Biochemist: The target is a phosphotyrosine protein phosphatase I domain-containing protein from an Actinomycetes bacterium.

Target sequence: MPLRVLIVCTANVCRSPMAAALLSQHGTNIGVELQVRSAGTHADTMAVDPLAVSTMSSLGLDISRHIPRALSRQIIDDDGADLVLTMCREHLRVVATTAPGSFRRTFTVKEFARRLVSADVVQGDILAVKLALVGEGRNARDLLGDSPADDVADPYGLSLEQHHTCATELDALMRTIATNLG

Starting minibinder: GMLEEEMELEAEVLEDPDLSEEDRAEVRESGAELRRRHANGESFDLPRLAYLAYLTVNVAYARERRQ

This is the structural model for those sequences.
Amino acid sequence: MPLRVLIVCTANVCRSPMAAALLSQHGTNIGVELQVRSAGTHADTMAVDPLAVSTMSSLGLDISRHIPRALSRQIIDDDGADLVLTMCREHLRVVATTAPGSFRRTFTVKEFARRLVSADVVQGDILAVKLALVGEGRNARDLLGDSPADDVADPYGLSLEQHHTCATELDALMRTIATNLG
Amino acid sequence: GMLEEEMELEAEVLEDPDLSEEDRAEVRESGAELRRRHANGESFDLPRLAYLAYLTVNVAYARERRQ
């Protein structure tokens, strides 16, 4: 059974579709079965960011057909995300208020990657065991804290070079995550 | 400040007629915990969404514990 991952940013035009393509690719490269989708906390009728498309194309990935979509409880719970990854804590708060039962499987991408490295996760363990280790010590009080170090900066509206910088950061995070989800 | 904003949000949440008495108790306890932390010197300057997320997740977890 593929592991279902939902990646969330604000508009679902740049960061989350790039991260989804990167995570899918890393999973494929190491034989970890992933189904990666994305959504936005405030997606409207915007099209996918052309500079995100160009950036992914330079890495051999095609997100040109991505259609931005708004986050909903149905996407989190009914479509069944086993893991939700966000680009900042404010996105995490939106996910938590949209589907409060999802908090134990929802993390900022940077927090999740750090916790995966520091936790003693075992290759081949089921996700529930990994999440229990990664989530140790987390509770609703974490939603009250400010954590700017957990933010993936939004390159939308900025230069192609800034998109490449964002993609490089996401690529390293997605590699760490894919490796430890196996 | 923080206490005033949280207390206003708590009151708004408690006005929901669909909450069970057990859910209402959890909302009140979650708010009381923030007030205790403030009395012990902790300072919060957070957006309204942070307080809402805190309250709603605590209710969801309390529901899980009851099952």

Structural biologist: All structures and binding outcomes here are computed, and none has been tested experimentally.

Biochemist: Is R37→E + V57→F predicted to weaken the minibinder's binding?

Structural biologist: Yes, greatly, leaving no reliable pose. Replacing R37 should relieve repulsion from the target's R141, but V57 sits against target F103, A140 and L143, where phenylalanine may be too bulky. The starting sequence remains our working design.

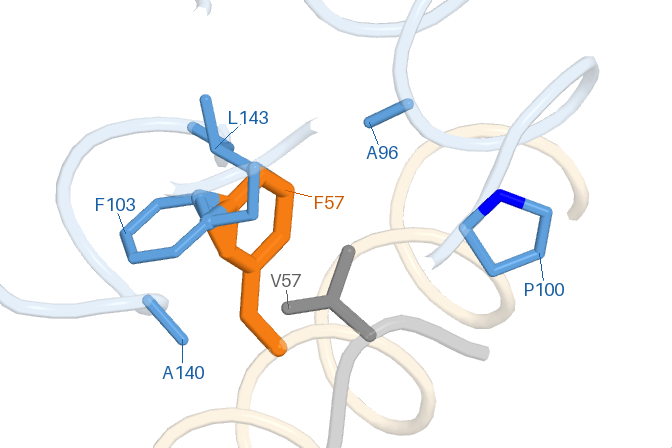
V57→F near target F103, A140 and L143, with the old side chain gray, the new one orange and target residues blue. Throughout, dashed lines are the polar contacts of just the one model drawn; the text counts only contacts that most of the models share.

Biochemist: Up, down or flat: where does L49→F + A50→L send predicted binding?

Structural biologist: Far down, without a dependable pose. In binder helix 3, L49 lies against target E90, R93 and T97, and A50 against R93. Enlarging both may crowd that surface.

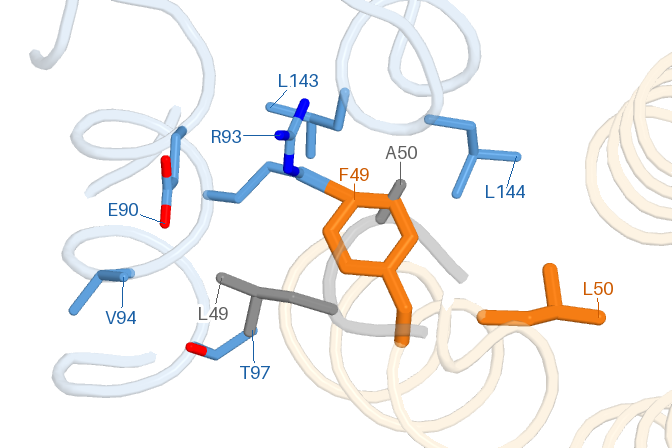
L49→F + A50→L near target E90, R93 and T97.

Biochemist: Should L49→S + A50→R + Y54→P + A60→G make it stickier?

Structural biologist: No, much less sticky in the prediction, with no convincing placement. Arginine brings positive charge toward target R93, and proline removes the ring that meets target A140, R141 and L144. Proline and glycine could also destabilize helix 3.

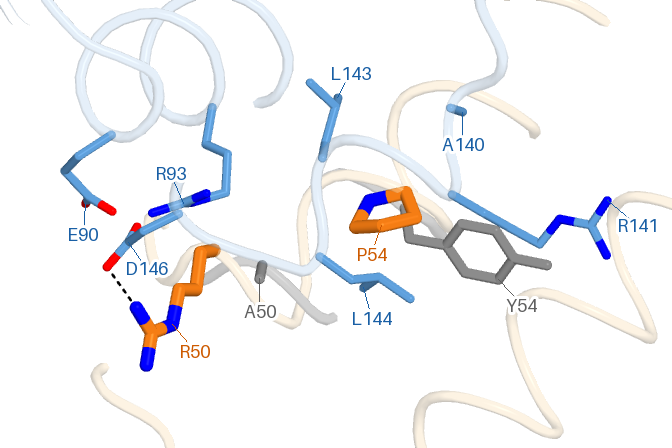
Y54→P + A50→R near target R93, A140, R141 and L144.

Biochemist: Is D45→E + A60→H a predicted improvement or regression?

Structural biologist: A large improvement, giving a new working design. Position 45 stays clear of the target, while histidine extends position 60's contact from target P100 to G101 as well. Elsewhere, binder E22 and D23 engage target R141, E22 through a salt bridge, and binder R37 no longer sits near that like charge. Binder L46 and L49 lose some packing. Better charge pairing plausibly helps, though neither mutation is tested alone.

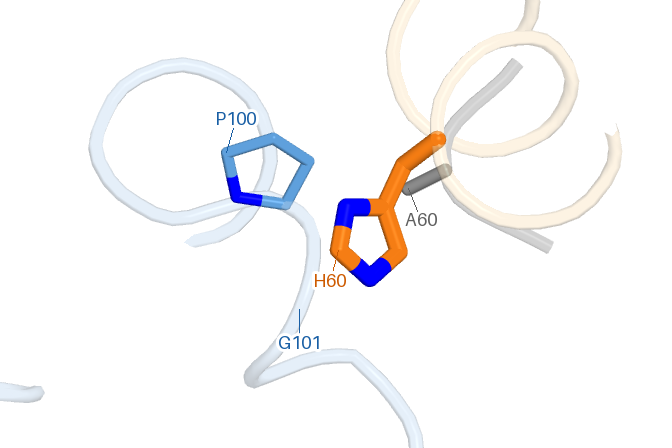
A60→H beside target P100 and G101.

Biochemist: Does E26→R + E64→P weaken modelled binding?

Structural biologist: Yes, severely, and the pose becomes uncertain. E26 in binder helix 2 rests against target R141 and L144, so arginine could be repelled. E64 only grazes target R104 by now, but proline might distort the end of helix 3.

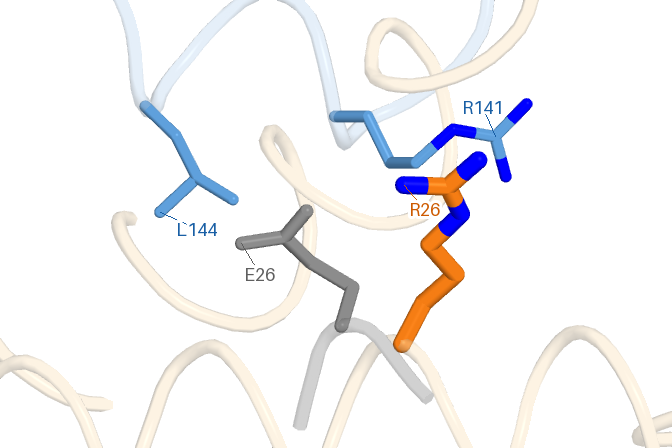
E26→R overlaid on the earlier design's pose, near target R141 and L144.

Biochemist: Is predicted binding up, down or flat with E26→Q + Y61→D?

Structural biologist: Up, and we carry both forward. Glutamine preserves the contacts with target R141 and L144. Where tyrosine leaned against target R104, aspartate forms a salt bridge. That may explain the gain, which comes despite binder V57 losing touch with target L143.

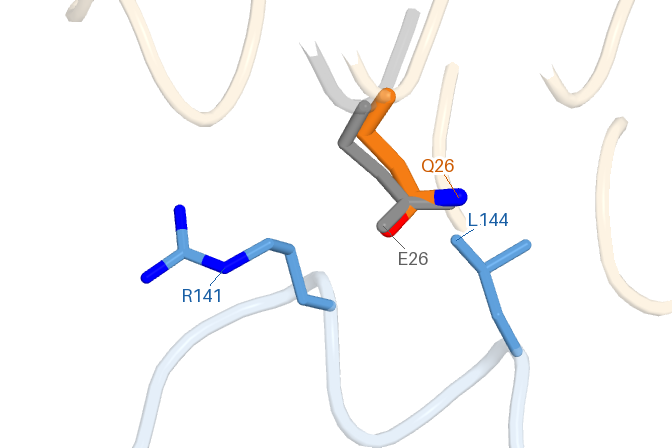
E26→Q beside target R141 and L144.

Biochemist: Would Y54→H + D61→S be stickier?

Structural biologist: No, it is predicted to be far less sticky, with no settled pose. Serine gives up the salt bridge to target R104, and histidine offers a smaller, more polar ring to target A140, R141 and L144. Either could be costly.

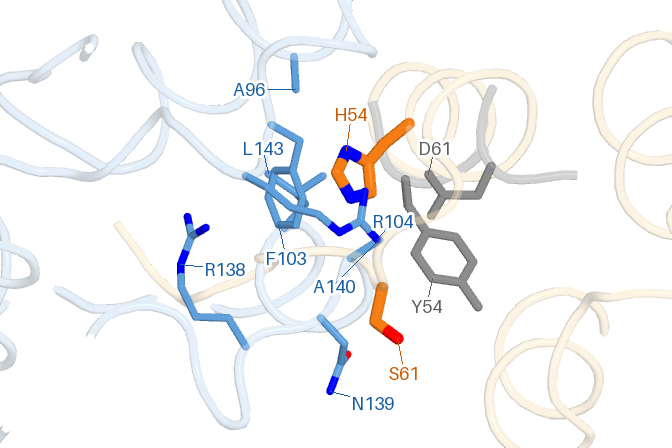
Y54→H + D61→S overlaid on the earlier design's pose, near target R104 and A140.

Biochemist: Against the working design, is E22→I + A50→P an improvement or a regression?

Structural biologist: A large predicted regression. Proline keeps the contact with target R93 and adds L144, but isoleucine loses the salt bridge to target R141. Binder D23 and Q26 also lose packing there, suggesting that helix 2's grip loosens. Small contact gains along helix 3 don't compensate.

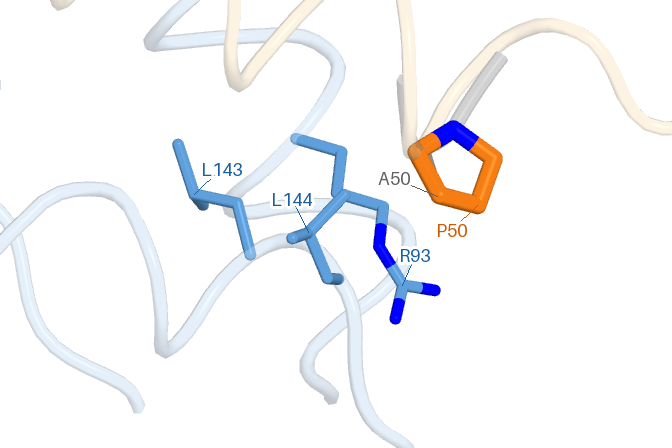
A50→P near target R93 and L144.

Biochemist: Is E22→W + S30→D + A50→L + A53→P expected to weaken binding?

Structural biologist: Yes, heavily, leaving no trustworthy pose. Tryptophan cannot keep the salt bridge to target R141, and aspartate puts charge near the target's hydrophobic L144. Both alanines meet target R93, where leucine may crowd the fit and proline may kink the binder's helix.

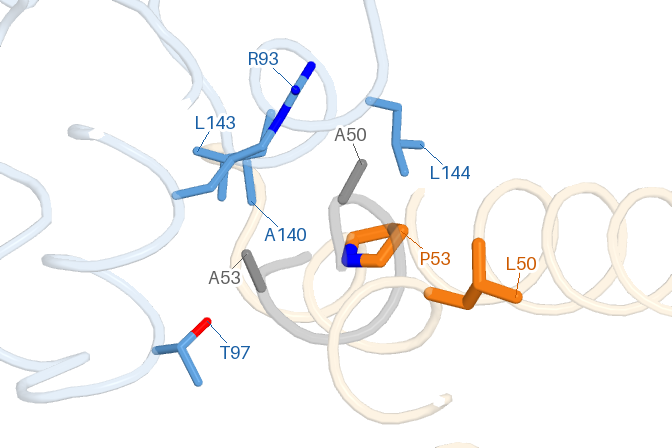
A53→P + A50→L overlaid on the earlier design's pose, near target R93, T97 and L144.

Biochemist: Up, down or flat for E22→K + Y54→K?

Structural biologist: Sharply down in the prediction, with the placement unresolved. An acid paired with target R141 and a ring lying against A140, R141 and L144 both become positive side chains, a likely mismatch beside arginine.

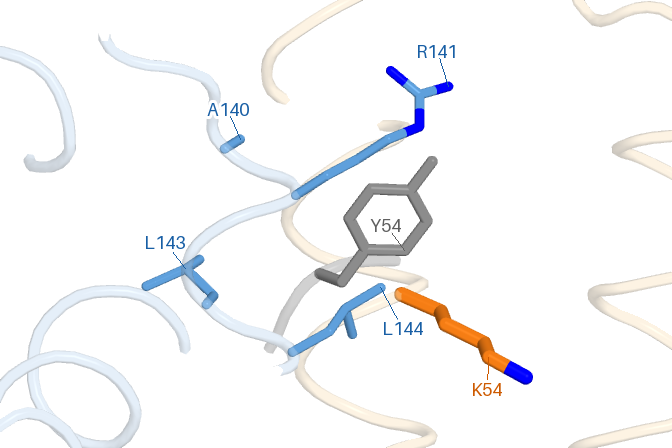
Y54→K near target A140, R141 and L144.

Biochemist: Does E22→K + L46→Q + L52→F + V57→I look stickier?

Structural biologist: No, about equally sticky by prediction, so the working design stands. Lysine still touches target R141, trading a salt bridge for a like-charge contact. Position 46 stays peripheral, and phenylalanine keeps position 52's contact with target T97. Isoleucine adds target A96 and P100 to F103 and A140, possibly offsetting the lost bridge. Since K22 is tolerated here, Y54→K becomes the stronger suspect in the previous round.

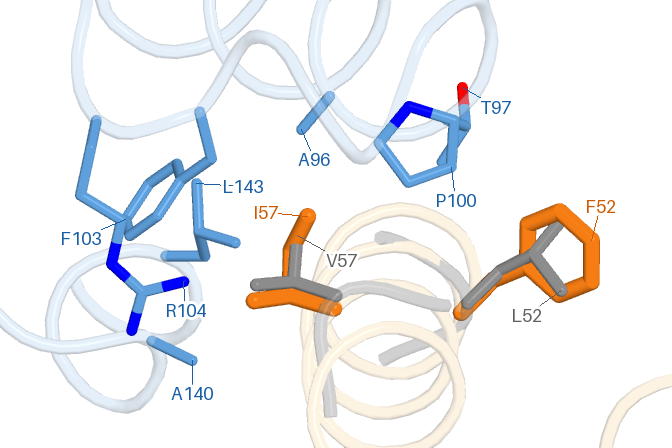
V57→I + L52→F near target A96, T97, P100, F103 and A140.

Biochemist: Improvement or regression with D23→S + V57→E?

Structural biologist: A major predicted regression, without a credible pose. Serine removes D23's salt bridge to target R141, while glutamate brings charge against the nonpolar F103 and A140, where shedding its water would probably be costly.

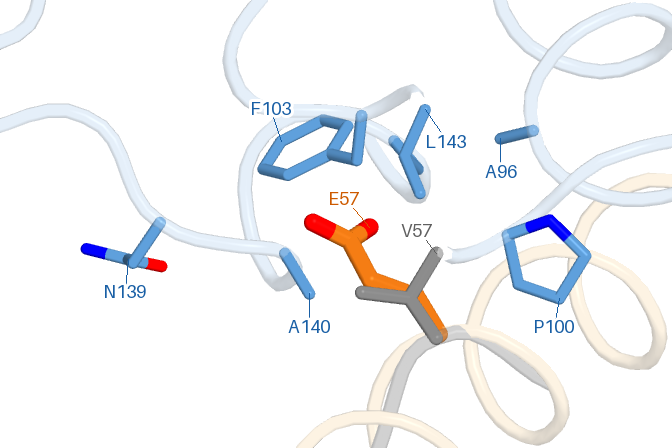
V57→E overlaid on the earlier design's pose, near target F103 and A140.

Biochemist: Does E29→A + F44→I + P47→I + T56→S weaken predicted binding?

Structural biologist: No, it strengthens it, and all four join the working design. The contacts don't explain why: serine touches target P100 as threonine did, and the other positions have no lasting target contact. Removing proline may steady the start of binder helix 3.

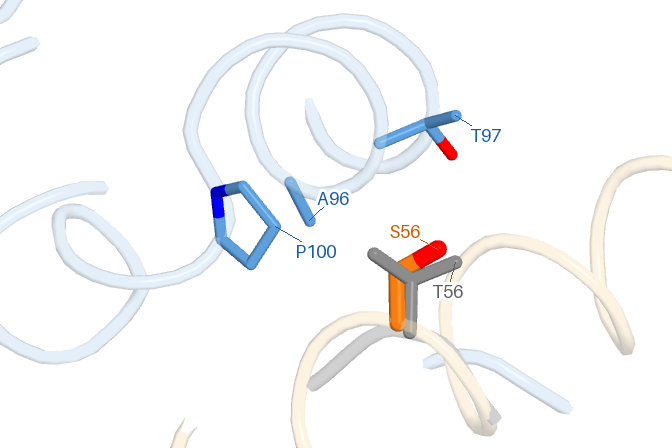
T56→S near target A96, T97 and P100.

Biochemist: Which way does modelled binding go with E4→A + N58→L: up, down or flat?

Structural biologist: Down. Position 4 is off the interface, and position 58 only brushes target A140 before and after. Yet binder E22 and D23 lose their salt bridges to target R141. Binder R37 gains a hydrogen bond to target L144's backbone and binder L49 gains packing, apparently too little in exchange.

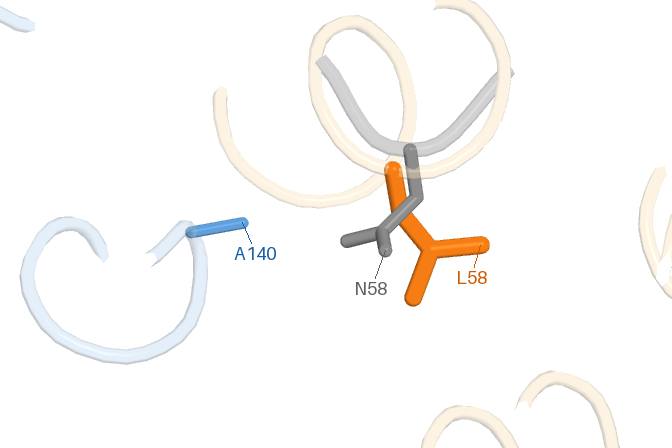
N58→L beside target A140.

Biochemist: Is M2→P + E21→P + N58→L + H60→A any stickier?

Structural biologist: No, the prediction is less sticky. Neither proline contacts the target, and alanine keeps target P100 but loses G101. Again the salt bridges to target R141 vanish as binder R37 reaches L144's backbone.

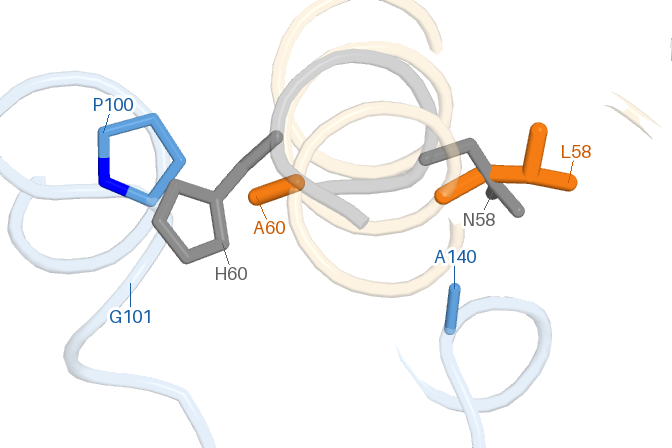
H60→A + N58→L near target P100, G101 and A140.

Biochemist: And E6→S + N58→L, improvement or regression?

Structural biologist: A predicted regression. Position 6 makes no steady contact and L58 still just skims target A140, but the same bridges break and the same hydrogen bond appears. N58→L is common to these three rounds, so I suspect it shifts how binder helix 2 meets the target.

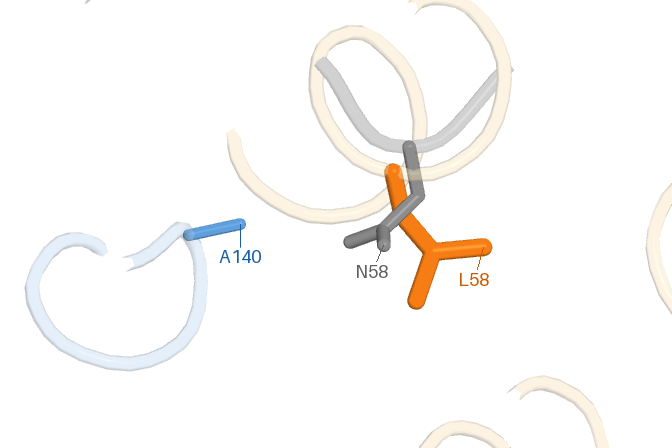
N58→L next to target A140.

Biochemist: Should I44→Y + Y51→F + Y54→W + S56→T weaken binding?

Structural biologist: Yes, drastically in the prediction, with no reliable pose. Position 44 is in a binder loop without target contact, Y51 is at the fringe of target L144, and threonine has been accommodated beside target P100 before. That points tentatively to tryptophan fitting poorly against target A140, R141 and L144.

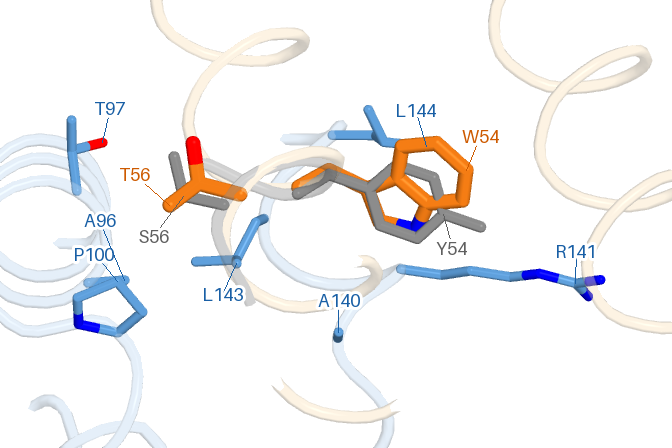
Y54→W + S56→T near target P100, A140, R141 and L144.

Biochemist: Up, down or flat with D18→E + I47→P?

Structural biologist: Predicted binding is far down. Neither position holds a target contact before or after. Binder Q26 loses target R141 while binder L49 gains R93, which hardly explains so large a drop. Restoring proline may unsettle helix 3, though the loop mutation at 18 could contribute.

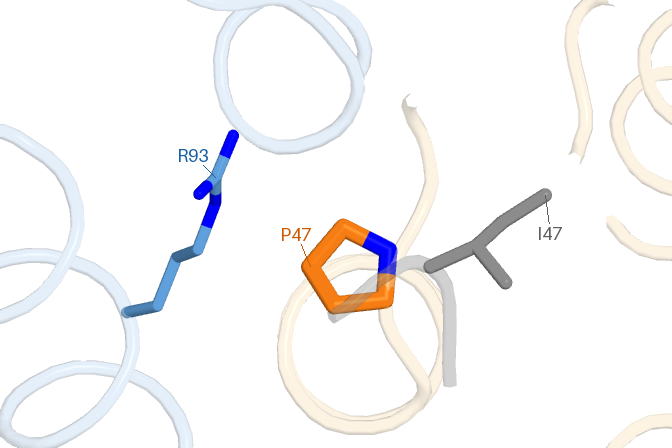
I47→P with target R93.

Biochemist: Which design is best overall?

Structural biologist: The working design from the E29→A + F44→I + P47→I + T56→S round, which also carries D45→E + A60→H and E26→Q + Y61→D. Its predicted binding is far better than the start's, with a confidently modelled interface.

Final sequence: GMLEEEMELEAEVLEDPDLSEEDRAQVRASGAELRRRHANGESIELIRLAYLAYLSVNVHDARERRQ

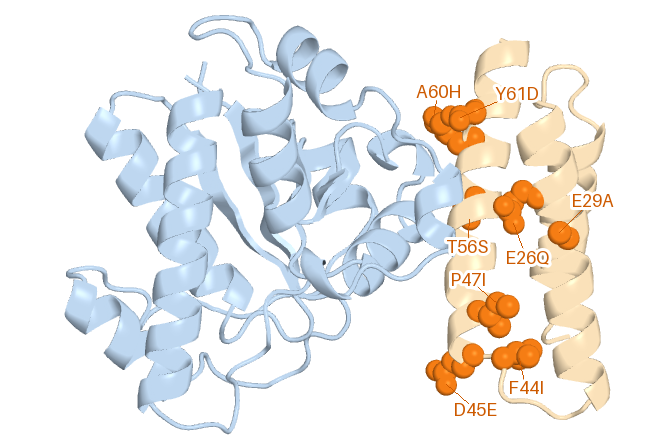
The whole final complex, with the target pale blue, the binder pale orange and side chains that differ from the start as orange spheres.

Biochemist: What does this target want from a binder?

Structural biologist: The predictions favor acids facing its arginines, with closely fitted packing between them. Binder E22 and D23 pair with target R141, and binder D61 with target R104. Neutral Q26 suits target R141 and L144.

Along binder helix 3, they favor small A50 and A53 against target R93, a hydrophobic residue at 52 against T97, and tyrosine at 54 across A140, R141 and L144. Valine or possibly isoleucine at 57 fits target F103 and A140, serine or threonine at 56 meets P100, and histidine at 60 covers P100 and G101.

They argue against replacing Y54, enlarging A50, putting phenylalanine or glutamate at 57 or leucine at 58, and introducing proline into helix 3. Positive charge facing target R141 is risky, though tolerated once. Mutations come in groups throughout, so each single-position preference remains an inference.